# Editing a nanobody against a fungal tautomerase-like protein

Target, a tautomerase cis-CaaD-like domain-containing protein from Agaricales: MPFHRIYCSSKLYTSEEKQAMAKAILECYKRVPAFYVVVSFIDIEKDNFFVGGEIRDRFLRITVDHLARIMSSDEEKREWMEKYEKCIEPWTKDKGIDWEVTISNQDPVFWNQNGYQPPPMGSEPFEIWKKNNKPSPYKL

Starting nanobody: QVQLVETGGGLVQPGGSLRLSCTASGFTFSEYFMTWYRQAPGKQRELVAVIFSDGSPINYTDSVRGRFTISRDNTKNMVYLQMNSLKPEDTAVYYCNVSSVNSWGQGTQVTVSS

This is the structural model for those sequences.
């Protein structure tokens, strides 16, 4: 599941911009059920966000946890980073801010959706979850 | 592979209107958000408008808000930019683009001059 924590300076984005960014991120992830894509904005108060030891008011820090698809090759990872950066470009580069993105592969064995272990990507139950956009019981 | 073709530019007086069109091919158009950018001589390319795959939400840069309208037709693989109340500072080459792709068309020239 791609879980996005978006740490941003307070008032950097309006509610409308946050909604648009969340939808743009969703549109990056065509291969998973839409409900897998979770985006959380964490507004950081003026005096609590530091970069290089200095307060920053136009900075964005994004961390992403990936679970459903584990990218293992450096080429695959770099290709994804380029795609991801294009998806968020209107709200990062085009907003004239500095930003940093990191993505971590997480262990899918330690992952549940409504108490179910999500089925392997590409399996029949995975396709059912994707089609119905909700978790459901299954057998492997 | 991805092809983007912009049309509809021209010479127009201040206060006039133009409608730009973008024909897109080489990808599943209805699944991606589309953008318009513009680049004036000697300046960096700047964002103008964003429209999402189902037609909403729509975001505009502040300098065009209320004057320009972005729209799309997913049955024709087209994006439009209706430009009203044109000003000399709107003079630029206009480009459409698709999310997740670093591919550009030739653009279409808009010149606003009295």
């Amino acid at each position: 599941m791609p879980f996005h924590r978006i740490y941003c300076s307070s008032k950097l984005y309006t509610s409308e911009e946050k909604q648009a960014m969340a939808k743009a991120i969703l549109e990056c992830y065509k291969r998973v059920p839409a409900f897998y894509v979770v985006v959380s904005f964490i507004d950081i108060e003026k005096d609590n966000f530091f970069v290089g030891g200095e307060i920053r008011d136009r900075f964005l820090r994004i961390t992403v946890d990936h679970l459903a698809r584990i990218m293992s090759s450096d080429e695959e990872k770099r290709e994804w980073m380029e795609k991801y950066e294009k998806c968020i470009e209107p709200w990062t580069k085009d907003k004239g801010i500095d930003w940093e993105v990191t993505i971590s592969n997480q262990d899918p064995v330690f992952w549940n959706q409504n108490g179910y272990q999500p089925p392997p990507m590409g399996s029949e139950p995975f396709e059912i979850w994707k089609k119905n956009n909700k978790p459901s019981p299954y057998k492997l | 592979q991805v092809q983007l073709v912009e049309t509809g530019g021209g010479l127009v007086q201040p206060g006039g209107s133009l409608r730009l069109s973008c024909t897109a091919s080489g990808f599943t158009f209805s699944e991606y958000f589309m953008t318009w950018y513009r680049q004036a001589p000697g300046k960096q390319r700047e964002l103008v408008a964003v429209i999402f795959s189902d037609g909403s939400p729509i975001n505009y840069t502040d300098s065009v808000r209320g004057r320009f309208t972005i729209s799309r037709d997913n049955t024709k693989n087209m994006v439009y930019l209706q430009m009203n109340s044109l000003k000399p500072e709107d003079t630029a080459v206009y480009y459409c683009n698709v999310s997740s792709v670093n591919s550009w068309g030739q653009g279409t020239q808009v010149t606003v001059s009295s």

The site is mostly helical. On the target, Ala20, Ala24, Cys87, Pro90 and Trp91 offer nonpolar surface among charged residues such as Lys23, Glu27, Lys30, Lys83, Lys86, Glu89 and Asp94. Numbering is sequential along each chain, with no antibody scheme. All structures and binding changes here are computed predictions, not measurements. Each candidate edits the best design so far and is compared with it.

Candidate 1 is p.Phe33Leu + p.Pro57Val + p.Val101Ser. Phe33 in CDR1 lies against target Ala24, Glu27, Cys87, Pro90 and Trp91; Pro57 in CDR2 has no stable contact, and Val101 in CDR3 grazes target Lys86. Predicted affinity falls sharply. No reliable pose emerges; losing the central ring is one possible cause.

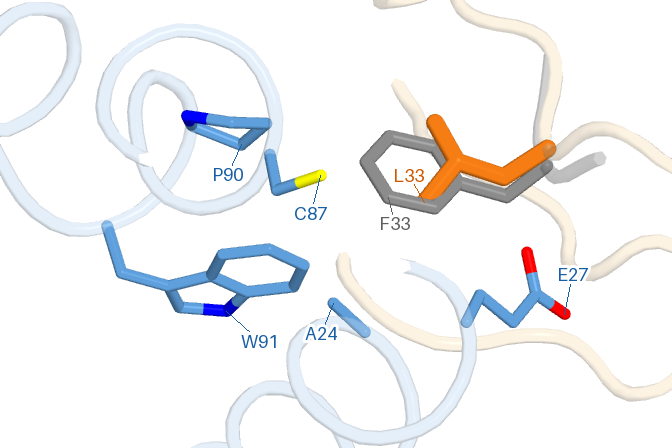
p.Phe33Leu with target Ala24, Glu27, Cys87, Pro90 and Trp91, showing the old side chain in gray, the new in orange and target residues in blue. Here and below, any dashes link polar atoms that lie close in one sampled model; the description keeps to bonds found in a majority of the models.

Candidate 2, p.Asp54Ser + p.Ser56Phe, alters CDR2, where Asp54 forms a salt bridge with target Lys23 and Ser56 brushes it. A steep fall in predicted affinity follows. The binder's placement becomes uncertain, perhaps because the lysine loses its countercharge and gains a bulky neighbor.

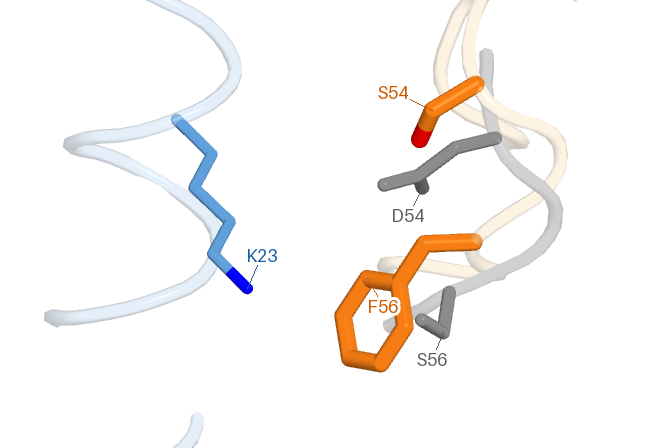
p.Asp54Ser + p.Ser56Phe beside target Lys23.

Candidate 3 carries p.Glu31Arg + p.Asp54Glu. Glu31 in CDR1 makes a backbone hydrogen bond to target Lys30, and Asp54 pairs with target Lys23. Predicted affinity falls far, leaving no trustworthy pose. Arginine may repel Lys30, or glutamate may be too long for the salt bridge.

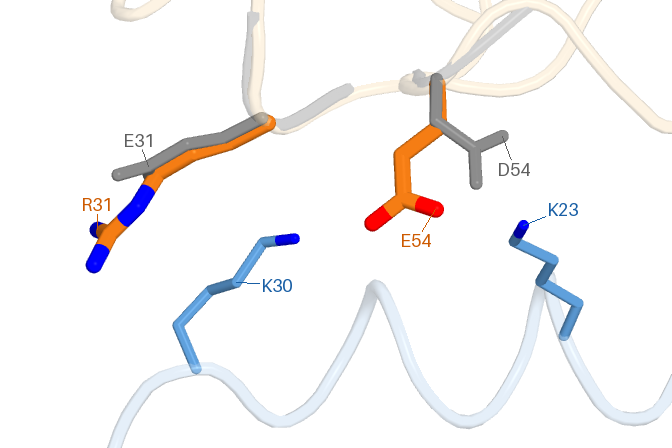
p.Glu31Arg + p.Asp54Glu overlaid on the earlier pose, with target Lys23 and Lys30.

Candidate 4, p.Ser56Asp + p.Pro57Ile, replaces a serine that skims target Lys23 and a proline without steady contact. Again predicted affinity falls sharply, and docking is uncertain. Contacts do not explain this, though proline may help shape CDR2.

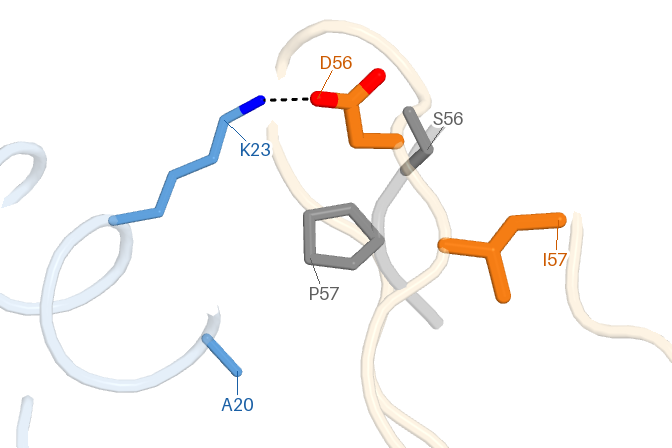
p.Ser56Asp + p.Pro57Ile near target Ala20 and Lys23.

Candidate 5 is p.Phe33Lys alone, changing the ring that meets target Ala24, Cys87, Pro90 and Trp91. The fall in predicted affinity is large. No dependable pose remains, probably because this nonpolar patch accommodates a charge poorly.

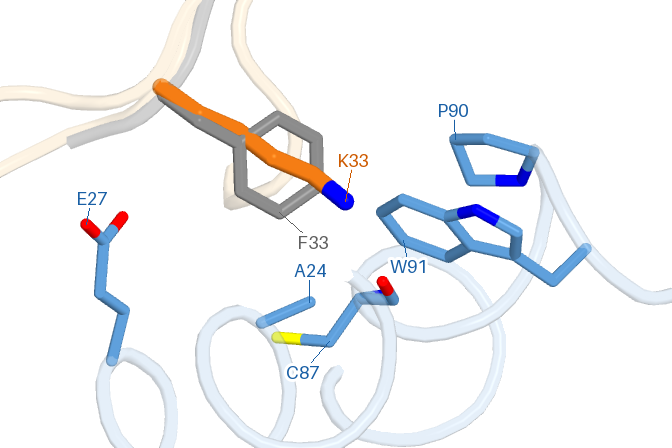
p.Phe33Lys overlaid on the earlier pose, with target Ala24, Glu27, Cys87, Pro90 and Trp91.

Candidate 6 combines p.Phe52Lys + p.Ser53Thr + p.Ser100Leu. In CDR2, Phe52 covers target Ala20, Lys23, Ala24 and Glu27, and Ser53 hydrogen-bonds to Glu27; Ser100 in CDR3 touches target Lys83. Predicted affinity falls steeply, with no convincing pose. A charge beside the target's alanines and Lys23 is a plausible culprit, but is not isolated.

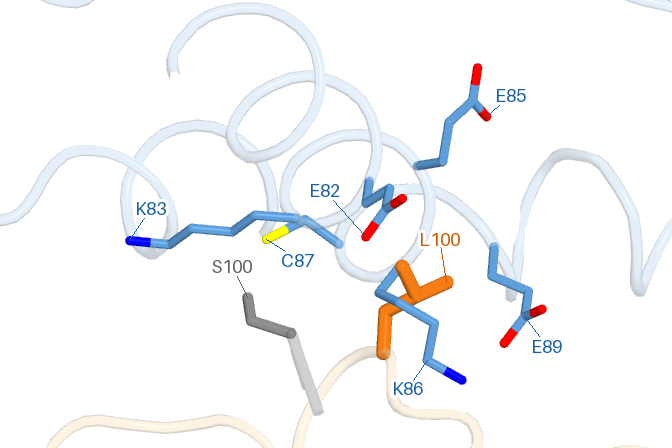
p.Ser100Leu overlaid on the earlier pose, near target Lys83, Lys86 and Cys87.

Candidate 7, still built on the starting design, is p.Phe33Tyr + p.Ile58Ser. Phe33 occupies the nonpolar patch, while Ile58 in CDR2 has no steady contact. Predicted affinity rises sharply, and both edits are kept. Tyr33 preserves most of the packing and hydrogen-bonds to the backbone of target Cys87. Ser58 grazes target Ala20, and binder Asn59 now meets target Trp91. Either edit could be responsible.

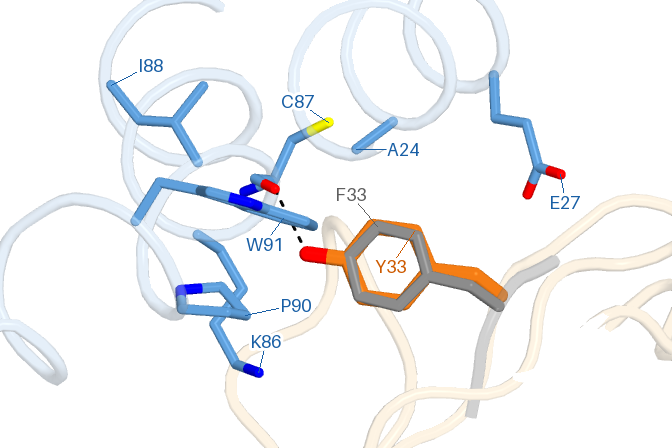
p.Phe33Tyr with target Ala24, Glu27, Cys87, Pro90 and Trp91.

Candidate 8, p.Ser99Lys, changes a CDR3 residue that only brushes target Lys86. Predicted affinity rises, so the edit is carried forward. Lys99 lies along target Glu89 and Pro90 and forms a salt bridge with Glu89, the likely source of the gain. At target Lys86, binder Asn102 gains packing while binder Asn97 loses a hydrogen bond.

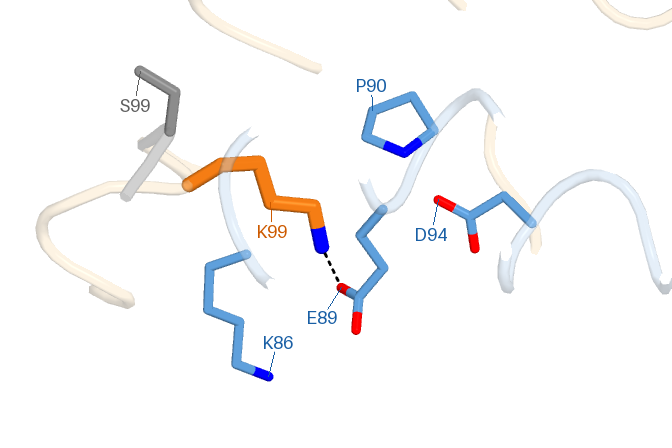
p.Ser99Lys with target Lys86, Glu89, Pro90 and Asp94.

Candidate 9 is p.Tyr33Met + p.Phe52Leu + p.Ser53Thr. The two rings share target Ala24 and Trp91, and Ser53 bonds to target Glu27. Here predicted affinity falls. Met33 loses target Pro90 and the Cys87 hydrogen bond, Leu52 retains only target Ala20 and Lys23, and Thr53 scarcely reaches Glu27. The losses may add up.

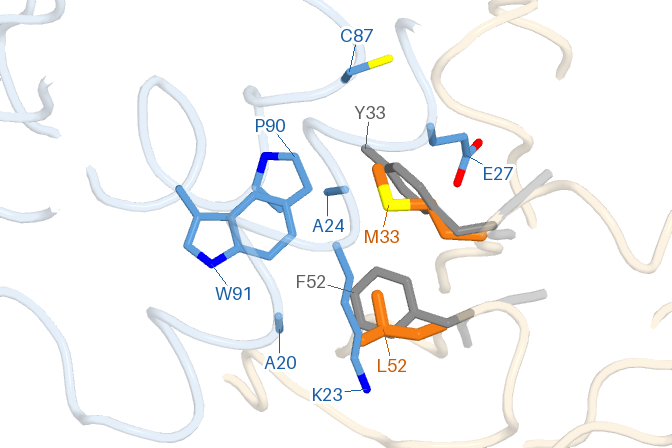
p.Tyr33Met + p.Phe52Leu with target Ala20, Lys23, Ala24, Pro90 and Trp91.

Candidate 10 brings p.Val50Leu + p.Ser100Gln + p.Val101Leu. Val50 in CDR2 touches target Pro90, Ser100 touches target Lys83, and Val101 has no stable partner. Predicted affinity rises, and all three stay. Leu50 extends to target Trp91 as Tyr33 loses that contact. Gln100 adds hydrogen bonds to target Lys30 and the Cys28 backbone, while Leu101 still has no steady contact. Longer reach at 50 and 100 may explain the gain.

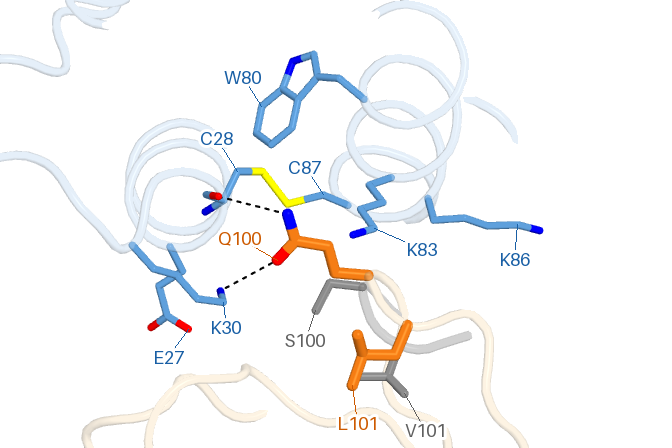
p.Ser100Gln + p.Val101Leu with target Cys28, Lys30, Lys83 and Lys86.

Candidate 11, p.Tyr33Leu + p.Lys99Ser, replaces the ring at target Cys87 and the lysine paired with target Glu89. The result is a fall in predicted affinity. Leu33 merely grazes target Glu27, and Ser99 touches target Lys86 with no salt bridge. Both losses probably contribute.

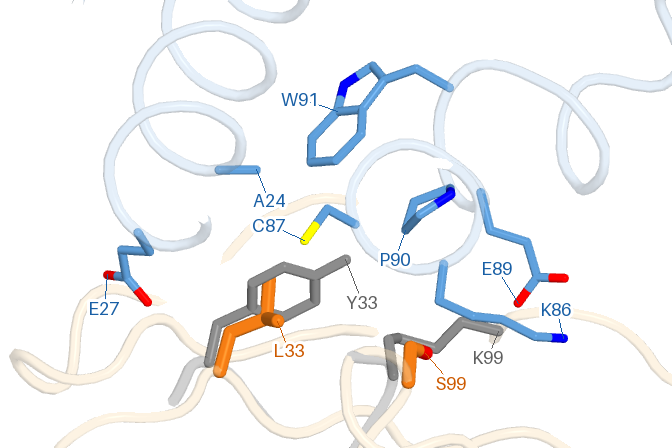
p.Tyr33Leu + p.Lys99Ser with target Glu27, Lys86, Cys87 and Glu89.

Candidate 12 is p.Tyr32His + p.Leu50Phe. Tyr32 in CDR1 rests against target Lys30, and Leu50 against target Pro90 and Trp91. Predicted affinity falls sharply. His32 only brushes target Glu27 and Lys30. Phe50 keeps both partners, but binder Tyr33 loses target Ala24 and Pro90, suggesting crowding, although the histidine may also matter.

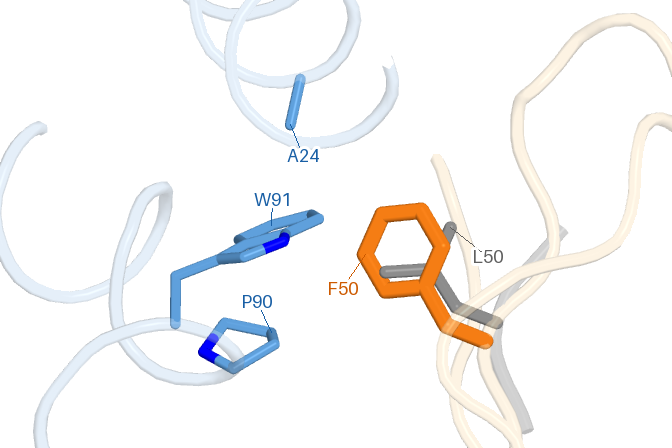
p.Leu50Phe with target Ala24, Pro90 and Trp91.

Candidate 13, p.Tyr33Gly + p.Phe52Leu + p.Ser53Ala, edits three residues that contact target Glu27, including both rings over target Ala24. Predicted affinity falls. Gly33 keeps only its backbone bond to Glu27, Leu52 no longer reaches that residue, and Ala53 lacks the hydroxyl that bonded to it. Smaller side chains probably leave the surface underfilled.

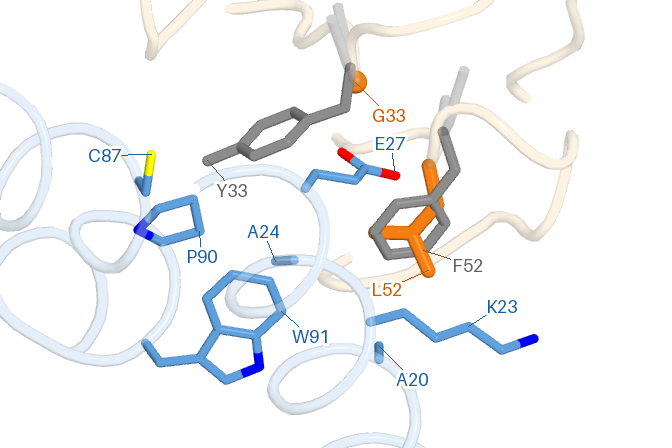
p.Tyr33Gly + p.Phe52Leu with target Ala20, Ala24, Glu27, Cys87 and Pro90.

Candidate 14 pairs p.Tyr33Phe + p.Phe52Met. Tyr33 bonds to the backbone of target Cys87, while Phe52 spans target Ala20 to Glu27. This time, too, predicted affinity falls. Phe33 loses that bond and target Pro90, and Met52 covers only target Lys23 and Ala24. A flexible chain may cover the helix less well than a ring.

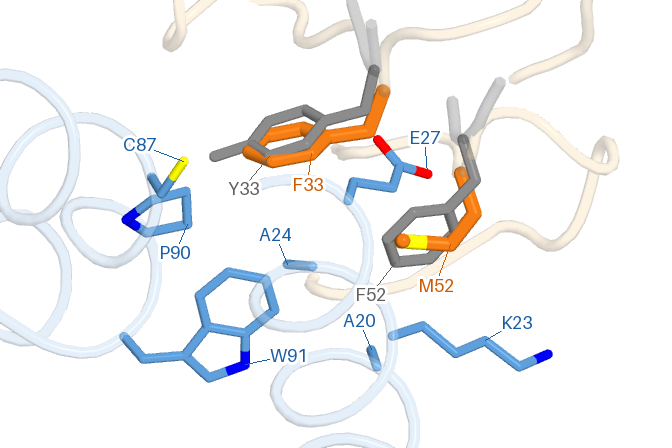
p.Tyr33Phe + p.Phe52Met with target Ala20, Lys23, Ala24, Glu27 and Cys87.

Candidate 15 is p.Ser53Tyr + p.Asn102Gly. Ser53 holds target Glu27 through backbone and side-chain hydrogen bonds, and Asn102 in CDR3 leans on target Lys86. Predicted affinity falls. Tyr53 touches Glu27 without either bond, and Gly102 hardly reaches Lys86. Position 53 may be too tight for a ring.

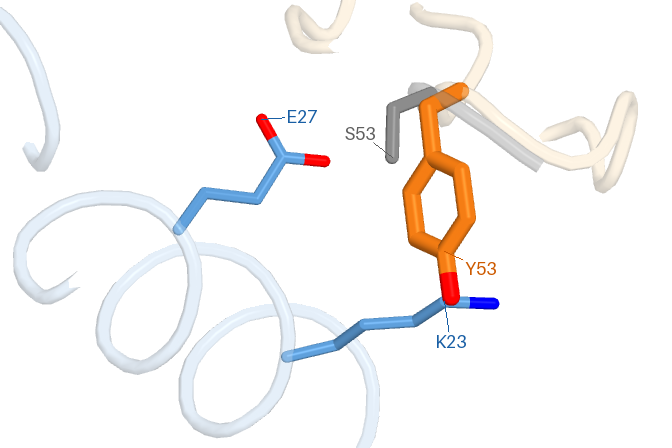
p.Ser53Tyr with target Lys23 and Glu27.

Candidate 16, p.Tyr33Phe alone, removes the hydroxyl that bonds to target Cys87. Predicted affinity is essentially unchanged, and Tyr33 is retained. Phe33 still lies against target Ala24, Glu27 and Cys87, so the hydroxyl appears dispensable here. This points to p.Phe52Met as the cost in candidate 14, and cautions against crediting tyrosine alone in candidate 7.

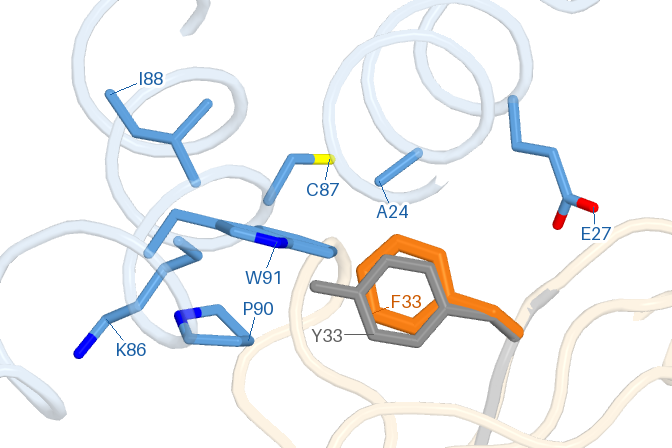
p.Tyr33Phe with target Ala24, Glu27, Cys87, Pro90 and Trp91.

The best design overall is candidate 10, with a confidently modelled interface and predicted affinity far above the start. It carries p.Phe33Tyr + p.Val50Leu + p.Ile58Ser + p.Ser99Lys + p.Ser100Gln + p.Val101Leu.

Final sequence: QVQLVETGGGLVQPGGSLRLSCTASGFTFSEYYMTWYRQAPGKQRELVALIFSDGSPSNYTDSVRGRFTISRDNTKNMVYLQMNSLKPEDTAVYYCNVKQLNSWGQGTQVTVSS

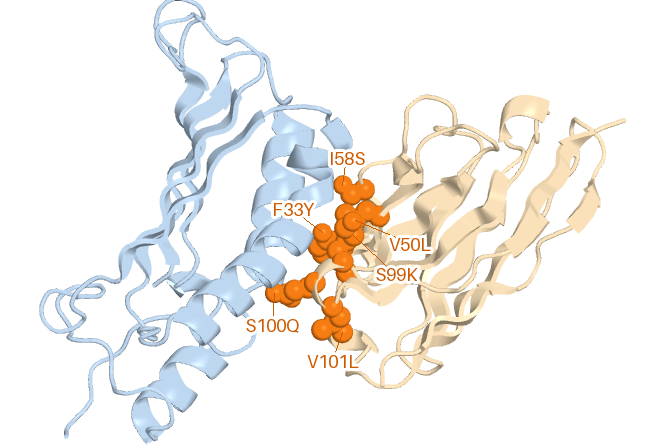
The final complex, with the target pale blue, the binder pale orange and side chains that differ from the start as orange spheres.

For this target, the predictions favor two aromatic anchors: tyrosine or phenylalanine at binder position 33, over target Ala24 and Cys87, and phenylalanine at 52, along target Ala20 to Glu27. Around them, they favor binder Lys99 for a salt bridge to target Glu89. With less certainty, because these positions change only alongside others, they favor binder Leu50 at target Pro90 and Trp91, small polar Ser53 at target Glu27, Asp54 at target Lys23, and Gln100 reaching target Cys28 and Lys30. Designs score worse with charged or nonaromatic residues at 33 or 52, and in combinations that put rings at 50 or 53, arginine at 31, or a replacement for Pro57.